Side-chain swaps in a minibinder against transcription elongation factor 1 homolog

The target was transcription elongation factor 1 homolog from Eumetazoa. The site comprised a helix near its C-terminus and the neighbouring loops.

Target sequence: AVSSALQRVSSSGSTMGRRKSKRKPMAKKKLTGDLDTQFTCPFCNHEKSCDVKMERSRNTGIISCTVCLEEFQTPITYLSEPVDVYSDWIDACESANQ

Starting minibinder, 78 residues: PREFKRRRLEAIEARIDDFEERHGADGDELRRLGYEIVEKVPDDSEDPEALRALAEDFAMLADKIERWARYLERARRQ

Predicted structure:
Amino acid sequence: AVSSALQRVSSSGSTMGRRKSKRKPMAKKKLTGDLDTQFTCPFCNHEKSCDVKMERSRNTGIISCTVCLEEFQTPITYLSEPVDVYSDWIDACESANQ
Amino acid sequence: PREFKRRRLEAIEARIDDFEERHGADGDELRRLGYEIVEKVPDDSEDPEALRALAEDFAMLADKIERWARYLERARRQ
């Protein structure tokens, strides 16, 4: 049959030495999803209570909680996303507790 | 300039792979940002400011990866 020539091509495409970066561990995307869509206020612990505004014309990200009214402002770049502003807020809260 | 972009992209992809491994997180958005950075500068650019901006953009992406890593570590301690 003519299909026997195809079997040799597939073996050259499977490189086991890639160190597979996509291991498909247990719970993919769970923490990333929480990072991107659900921001829990570090002061009142309300989920989905934070509102992020990205003012790129001023290079400023502003996050605020709608429950306890705590705010945080940090510089941003064009690569910044709301999760980055939240991460900076959490970093600042951790530093204040030290 | 094409080799410069390729090497930078490979380095950041290795960092993203390590991030995914250590934290069980999905780094596909971070990879997409790396591609956007290299797309802003033509492969044959001779402008040294554009090449410096490219390097700075990759440094900012690396900082973003570390920031996300710290956040995930904190979330697990809770």
């Amino acid at each position: 049959a003519v299909s026997s020539a195809l079997q040799r091509v597939s073996s050259s495409g499977s490189t086991m030495g890639r160190r597979k970066s996509k291991r498909k561990p247990m719970a993919k995307k769970k923490l990333t999803g929480d990072l991107d869509t659900q921001f829990t206020c570090p002061f009142c612990n309300h989920e989905k209570s934070c509102d992020v505004k990205m003012e790129r014309s001023r290079n400023t990200g502003i996050i605020s909680c709608t429950v306890c009214l705590e705010e945080f402002q940090t510089p941003i770049t064009y690569l910044s996303e709301p999760v980055d502003v939240y991460s900076d807020w959490i970093d600042a809260c951790e530093s204040a507790n030290q | 300039p094409r080799e410069f972009k390729r090497r930078r992209l490979e380095a950041i992809e290795a960092r993203i792979d390590d991030f995914e491994e250590r934290h069980g997180a999905d780094g596909d958005e971070l990879r997409r940002l790396g591609y956007e950075i290299v797309e802003k500068v033509p492969d044959d650019s001779e402008d040294p400011e554009a090449l410096r901006a490219l390097a700075e953009d990759f440094a900012m992406l690396a900082d973003k990866i570390e920031r996300w890593a710290r956040y995930l570590e904190r979330a697990r301690r809770q």

All structures and outcomes were computed, and no affinity was measured. The starting design, which could not be placed reliably on the target, was the first running best.

1. Methionine in place of Lys40 (binder helix 2) and leucine in place of Met60 (helix 3) were predicted to be beneficial and were kept. A credible pose emerged, with Leu60 against target Thr77 and Met40 grazing target Lys22 and Tyr78. Either nonpolar side chain may have helped seat the binder.

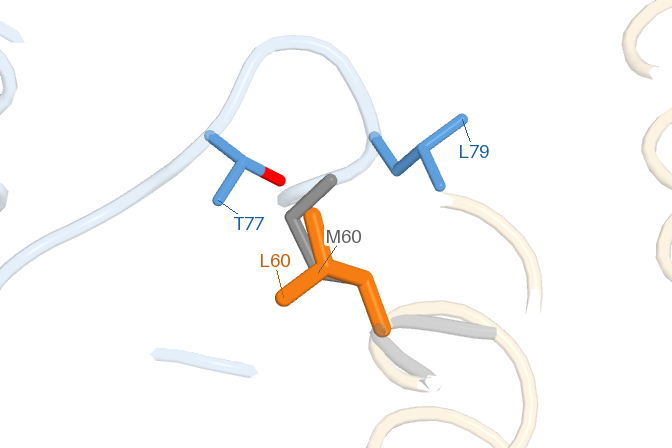
Leucine (orange) in place of Met60 (gray) near target Thr77 and Leu79 (blue), with the old binder overlaid on the new pose. The close-ups each come from a single predicted structure, whose polar contacts are dashed; the text goes by what most predictions agree on, which may be fewer bonds.

2. With aspartate in place of Glu49 and lysine in place of Leu72, both in helix 3, the design underperformed in silico and was dropped. Glu49 had made no persistent contact, and Leu72 had only brushed target Leu35, leaving little to explain why the pose became uncertain.

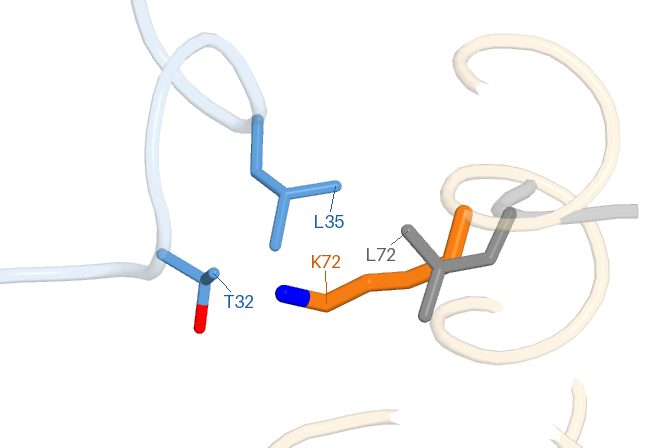
Lysine in place of Leu72, overlaid on the earlier pose near target Thr32 and Leu35.

3. Aspartate in place of Glu36 (helix 2), arginine in place of Trp68 and glycine in place of Ala69 (helix 3) outperformed the running best in silico and were carried forward. Trp68 had rested on target Leu31 and Val83 and hydrogen-bonded to Asp84. In a shifted pose, Arg68 lay against target Leu35 and Val83 and formed a salt bridge with Glu81, while binder Arg67 lost its packing against target Asp84 and Asp88. The other swapped positions made no lasting contact. Arginine's aliphatic stem and charged tip plausibly suited this nonpolar and acidic patch, although its effect was not isolated.

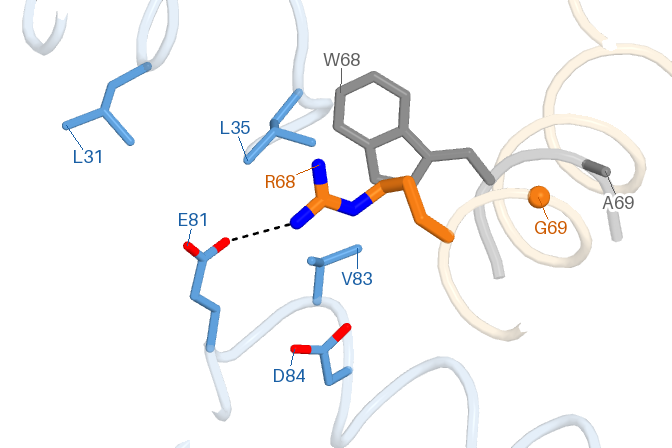
Arginine in place of Trp68 and glycine in place of Ala69, with target Leu31, Leu35, Glu81, Val83 and Asp84.

4. Tyrosine in place of Leu60 and arginine in place of Leu61 were predicted to be strongly deleterious and were rejected. In helix 3, Leu60 had packed against target Thr77 and Leu61 had grazed target Leu79. No reliable pose remained, perhaps because of the added bulk or charge.

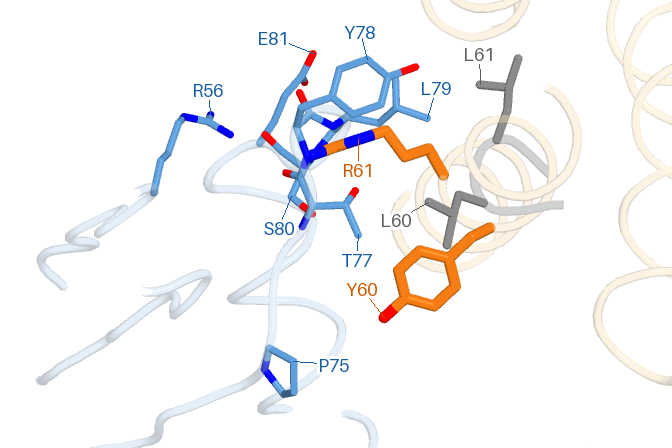
Tyrosine and arginine in place of Leu60 and Leu61, overlaid on the earlier pose near target Thr77, Tyr78 and Leu79.

5. Tyrosine in place of Ile37 (helix 2) underperformed in silico and was discarded. Isoleucine had lightly touched target Tyr78 and Leu79. The variant could not be placed confidently, suggesting limited room for a ring.

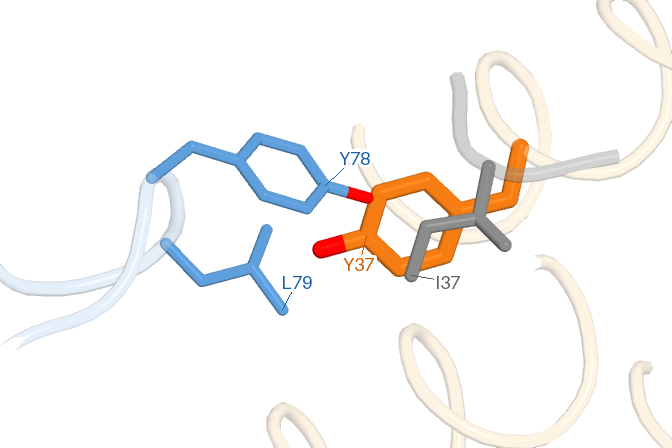
Tyrosine in place of Ile37, overlaid on the earlier pose near target Tyr78 and Leu79.

6. Phenylalanine in place of Asp28 (helix 2) with valine in place of Arg74 (helix 3) underperformed heavily in silico, and neither was kept. Asp28 had no stable contact, but Arg74 had packed against target Ile90 and Asp91 and formed salt bridges with Asp91 and Glu94. The pose became unreliable, possibly because valine lacks that reach.

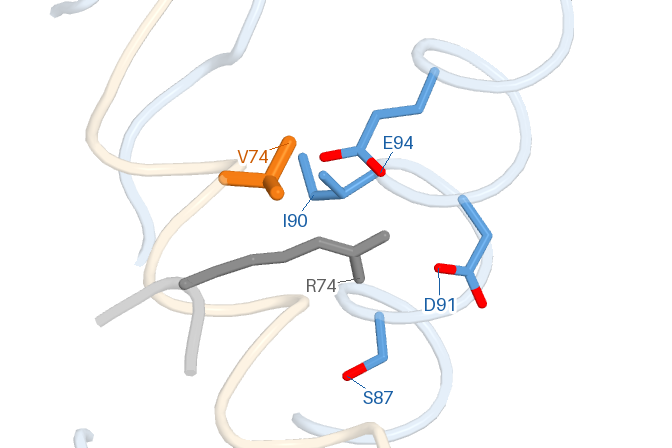
Valine in place of Arg74, overlaid on the earlier pose near target Ile90, Asp91 and Glu94.

7. Tryptophan in place of Asp26 (a loop residue) and lysine in place of Arg74 were predicted to be strongly deleterious and were dropped. Asp26 had no regular target partner. Retaining the positive charge at 74 did not preserve a dependable pose, though either swap could have been responsible.

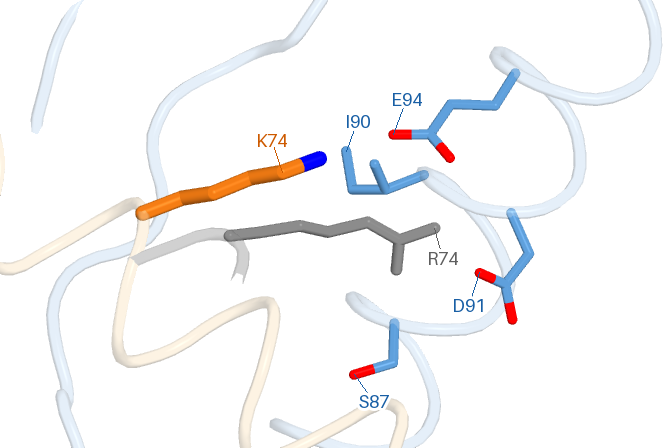
Lysine in place of Arg74, overlaid on the earlier pose near target Ile90, Asp91 and Glu94.

8. Glycine in place of Asp28 and tyrosine in place of Arg74 were predicted to be beneficial and entered the running best. Position 28 still lacked a consistent contact. Tyr74 gave up arginine's salt bridges and lay against target Tyr86 and Ile90, the pose moved, and binder Tyr71 left target Phe39. Aromatic packing may have suited this helix face better than charge pairing.

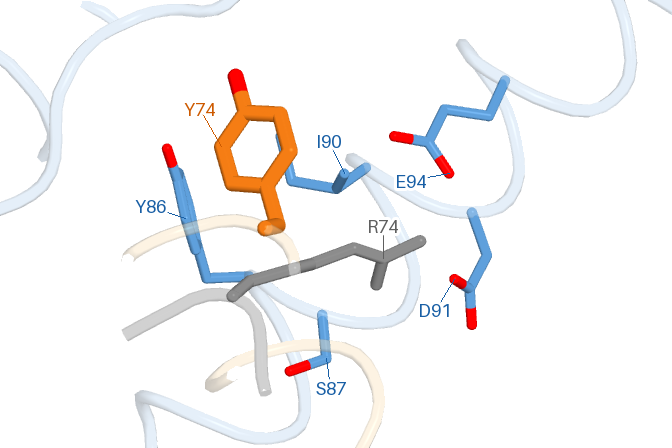
Tyrosine in place of Arg74, with target Tyr86, Ile90, Asp91 and Glu94.

9. Lysine in place of Arg32 and alanine in place of Leu33, both in helix 2, underperformed markedly in silico and were set aside. Position 32 had no stable contact either way. Leu33 had skimmed target Met26, Lys29 and Leu79, whereas alanine grazed only Leu79 in an altered pose. Such light contacts did not fully explain the size of the loss.

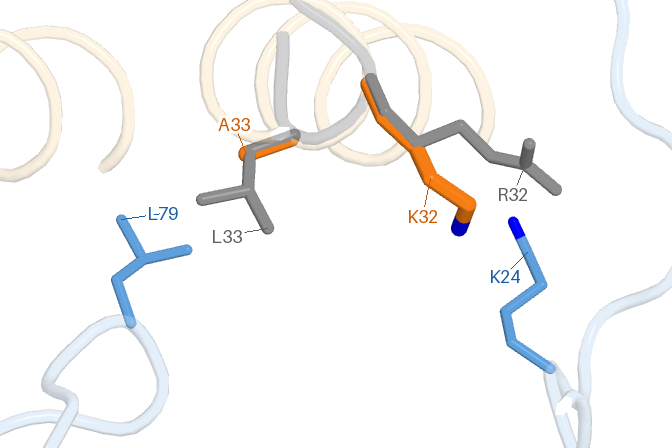
Lysine and alanine in place of Arg32 and Leu33 near target Lys24 and Leu79, with the old binder overlaid on the new pose.

10. With alanine in place of Glu10 (helix 1) and aspartate in place of Leu33, the design far outperformed the running best in silico and succeeded it. Position 10 stayed out of regular contact. Where leucine had only skimmed the surface, Asp33 formed a salt bridge with target Lys29 and packed against Leu79. Binder Glu29, Arg32 and Ala50 gained packing with target Leu35, Leu31 and Arg23, respectively, although binder Lys64 lost its bridge to target Asp84. A negative charge facing the lysine-rich loop was the likeliest explanation.

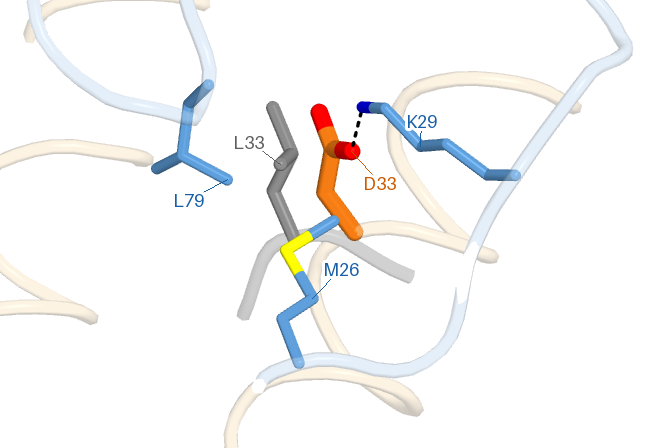
Aspartate in place of Leu33, with target Met26, Lys29 and Leu79.

11. Methionine in place of Phe4 (helix 1) was predicted to be neutral and was not adopted. Neither side chain consistently met the target.

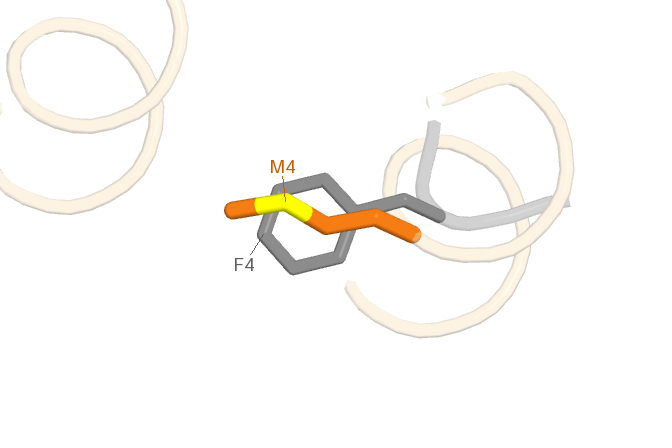
Methionine in place of Phe4, with no target residue close enough to draw.

12. Lysine in place of Met40 and arginine in place of Tyr74, both reversions, underperformed severely in silico and were rejected. Met40 had packed against target Arg23, Met26 and Tyr78, with a backbone-to-backbone hydrogen bond to Lys24. Lys40 only hydrogen-bonded to Tyr78, and the basic loop may have repelled it. Arg74 kept target Ile90 and regained the bridges to Asp91 and Glu94, but lost Tyr86. The pose shifted, and binder Glu29, Arg32 and Asp36 lost packing too. The restored bridges apparently could not compensate.

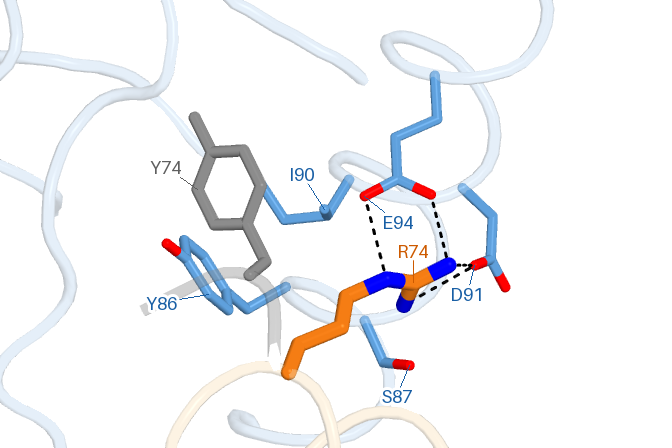
Arginine in place of Tyr74, with target Tyr86, Ile90, Asp91 and Glu94.

13. Alanine in place of Leu60 was predicted to be strongly deleterious, so leucine stayed. Alanine scarcely reached target Thr77, the pose changed, and binder Arg32, Asp36 and Met40 lost packing with target Leu31, Met26 and Arg23, respectively. Together with steps 1 and 4, this suggested that leucine's particular size and shape steadied the wider interface.

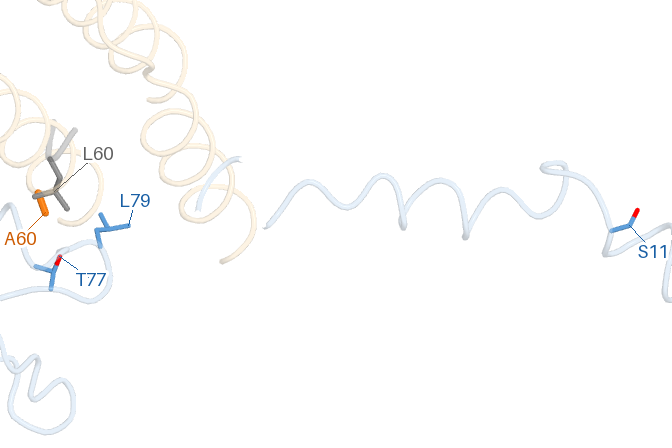
Alanine in place of Leu60, with target Thr77 and Leu79.

14. Glutamate in place of Ala53 and valine in place of Arg68, both in helix 3, underperformed greatly in silico and were discarded. Ala53 had sat against target Arg23, whereas glutamate merely brushed Ser21. Arg68, by then packed against target Val83 and bridged to Asp84, gave way to faint contacts with these and Leu35. Binder Lys64 gained a bridge to target Glu81, while binder Arg32 left target Leu31. Either swap's lost contacts could have mattered.

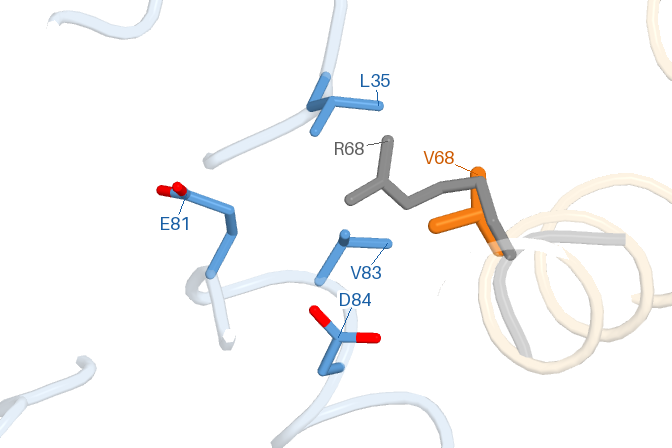
Valine in place of Arg68, with target Leu35, Glu81, Val83 and Asp84.

15. Lysine in place of Ala75 (helix 3) outperformed the running best in silico and was kept. Alanine had made no lasting contact, but the long, cationic lysine formed a salt bridge with target Asp36. This seemingly outweighed the lost packing of binder Arg32 against target Leu31.

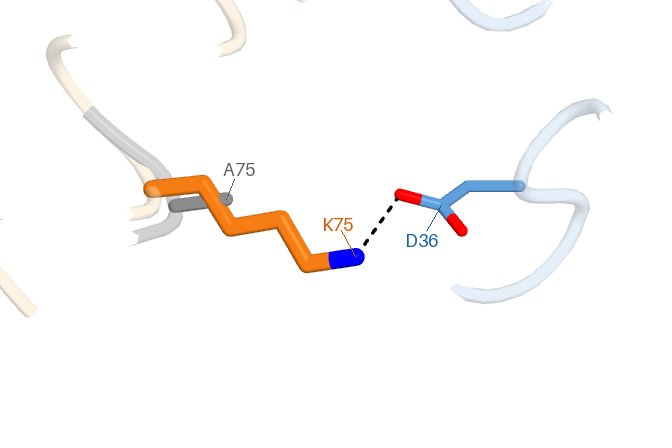
Lysine in place of Ala75, with target Asp36.

16. Arginine in place of Tyr71 and asparagine in place of Lys75, both in helix 3, were predicted to be strongly deleterious and were dropped. Tyr71 had nestled among target Asp36, Phe39, Val83 and Tyr86, hydrogen-bonding to Asp36, the partner of Lys75. No trustworthy pose remained, presumably reflecting loss of the ring, the salt bridge or both.

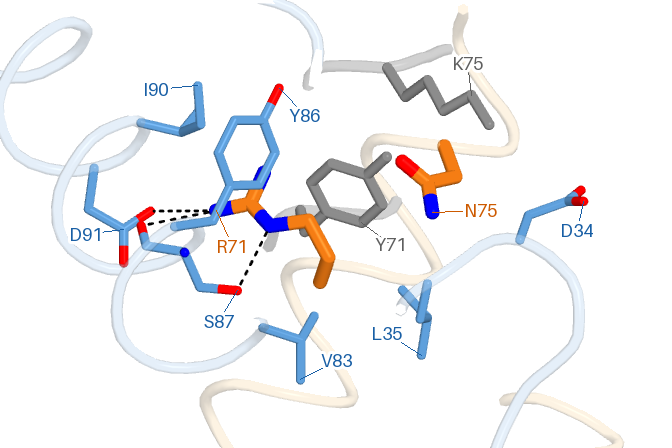
Arginine and asparagine in place of Tyr71 and Lys75, overlaid on the earlier pose near target Asp34, Leu35, Val83 and Tyr86.

17. Alanine in place of Glu3 (helix 1) roughly matched the running best in silico and was not retained. Neither residue engaged the target consistently, although the pose moved and binder Arg70 gained packing against target Asp91.

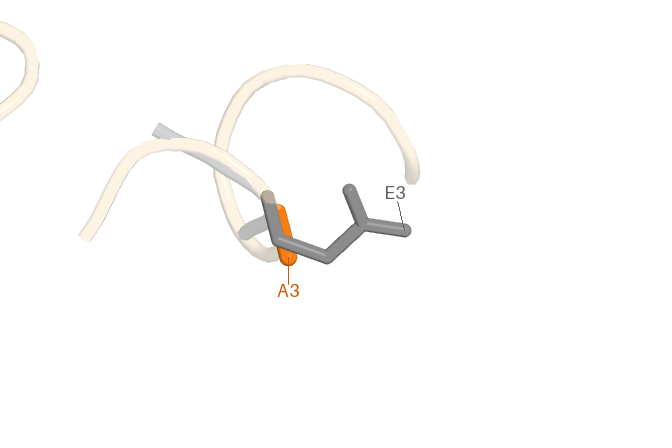
Alanine in place of Glu3, with the old binder overlaid on the new pose and no target residue close enough to draw.

The overall best design arose in step 15 and also carried the swaps of steps 1, 3, 8 and 10. It far outperformed the start in silico and had a confidently predicted interface.

Final sequence: PREFKRRRLAAIEARIDDFEERHGADGGELRRDGYDIVEMVPDDSEDPEALRALAEDFALLADKIERRGRYLEYKRRQ

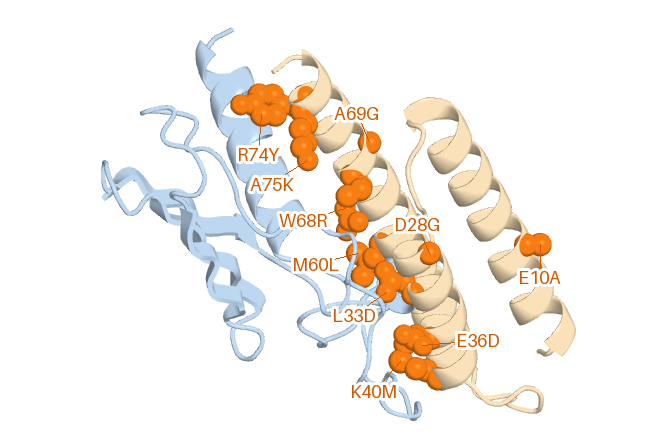
The final complex, with the target pale blue, the binder pale orange and side chains that differ from the start as orange spheres.

Overall, the predictions favored an interface carried by binder helices 2 and 3, with close packing flanked by complementary charges. Single swaps supported leucine at 60, against target Thr77, and lysine at 75, opposite target Asp36. Combined swaps pointed to methionine at 40 against target Arg23, Met26 and Tyr78, a small residue at 53, and tyrosines at 71 and 74 around target Tyr86. They also favored arginine at 68, near target Val83 and Asp84, and aspartate at 33, whose salt-bridge partner in the final model was target Lys30. The predictions disfavored an aromatic ring at 37 and alanine at 60, along with combinations that enlarged 60, put alanine at 33 or valine at 68, or traded the packing at 40, 71 or 74 for positive charge. Swaps at 3 and 4 in helix 1 made little predicted difference.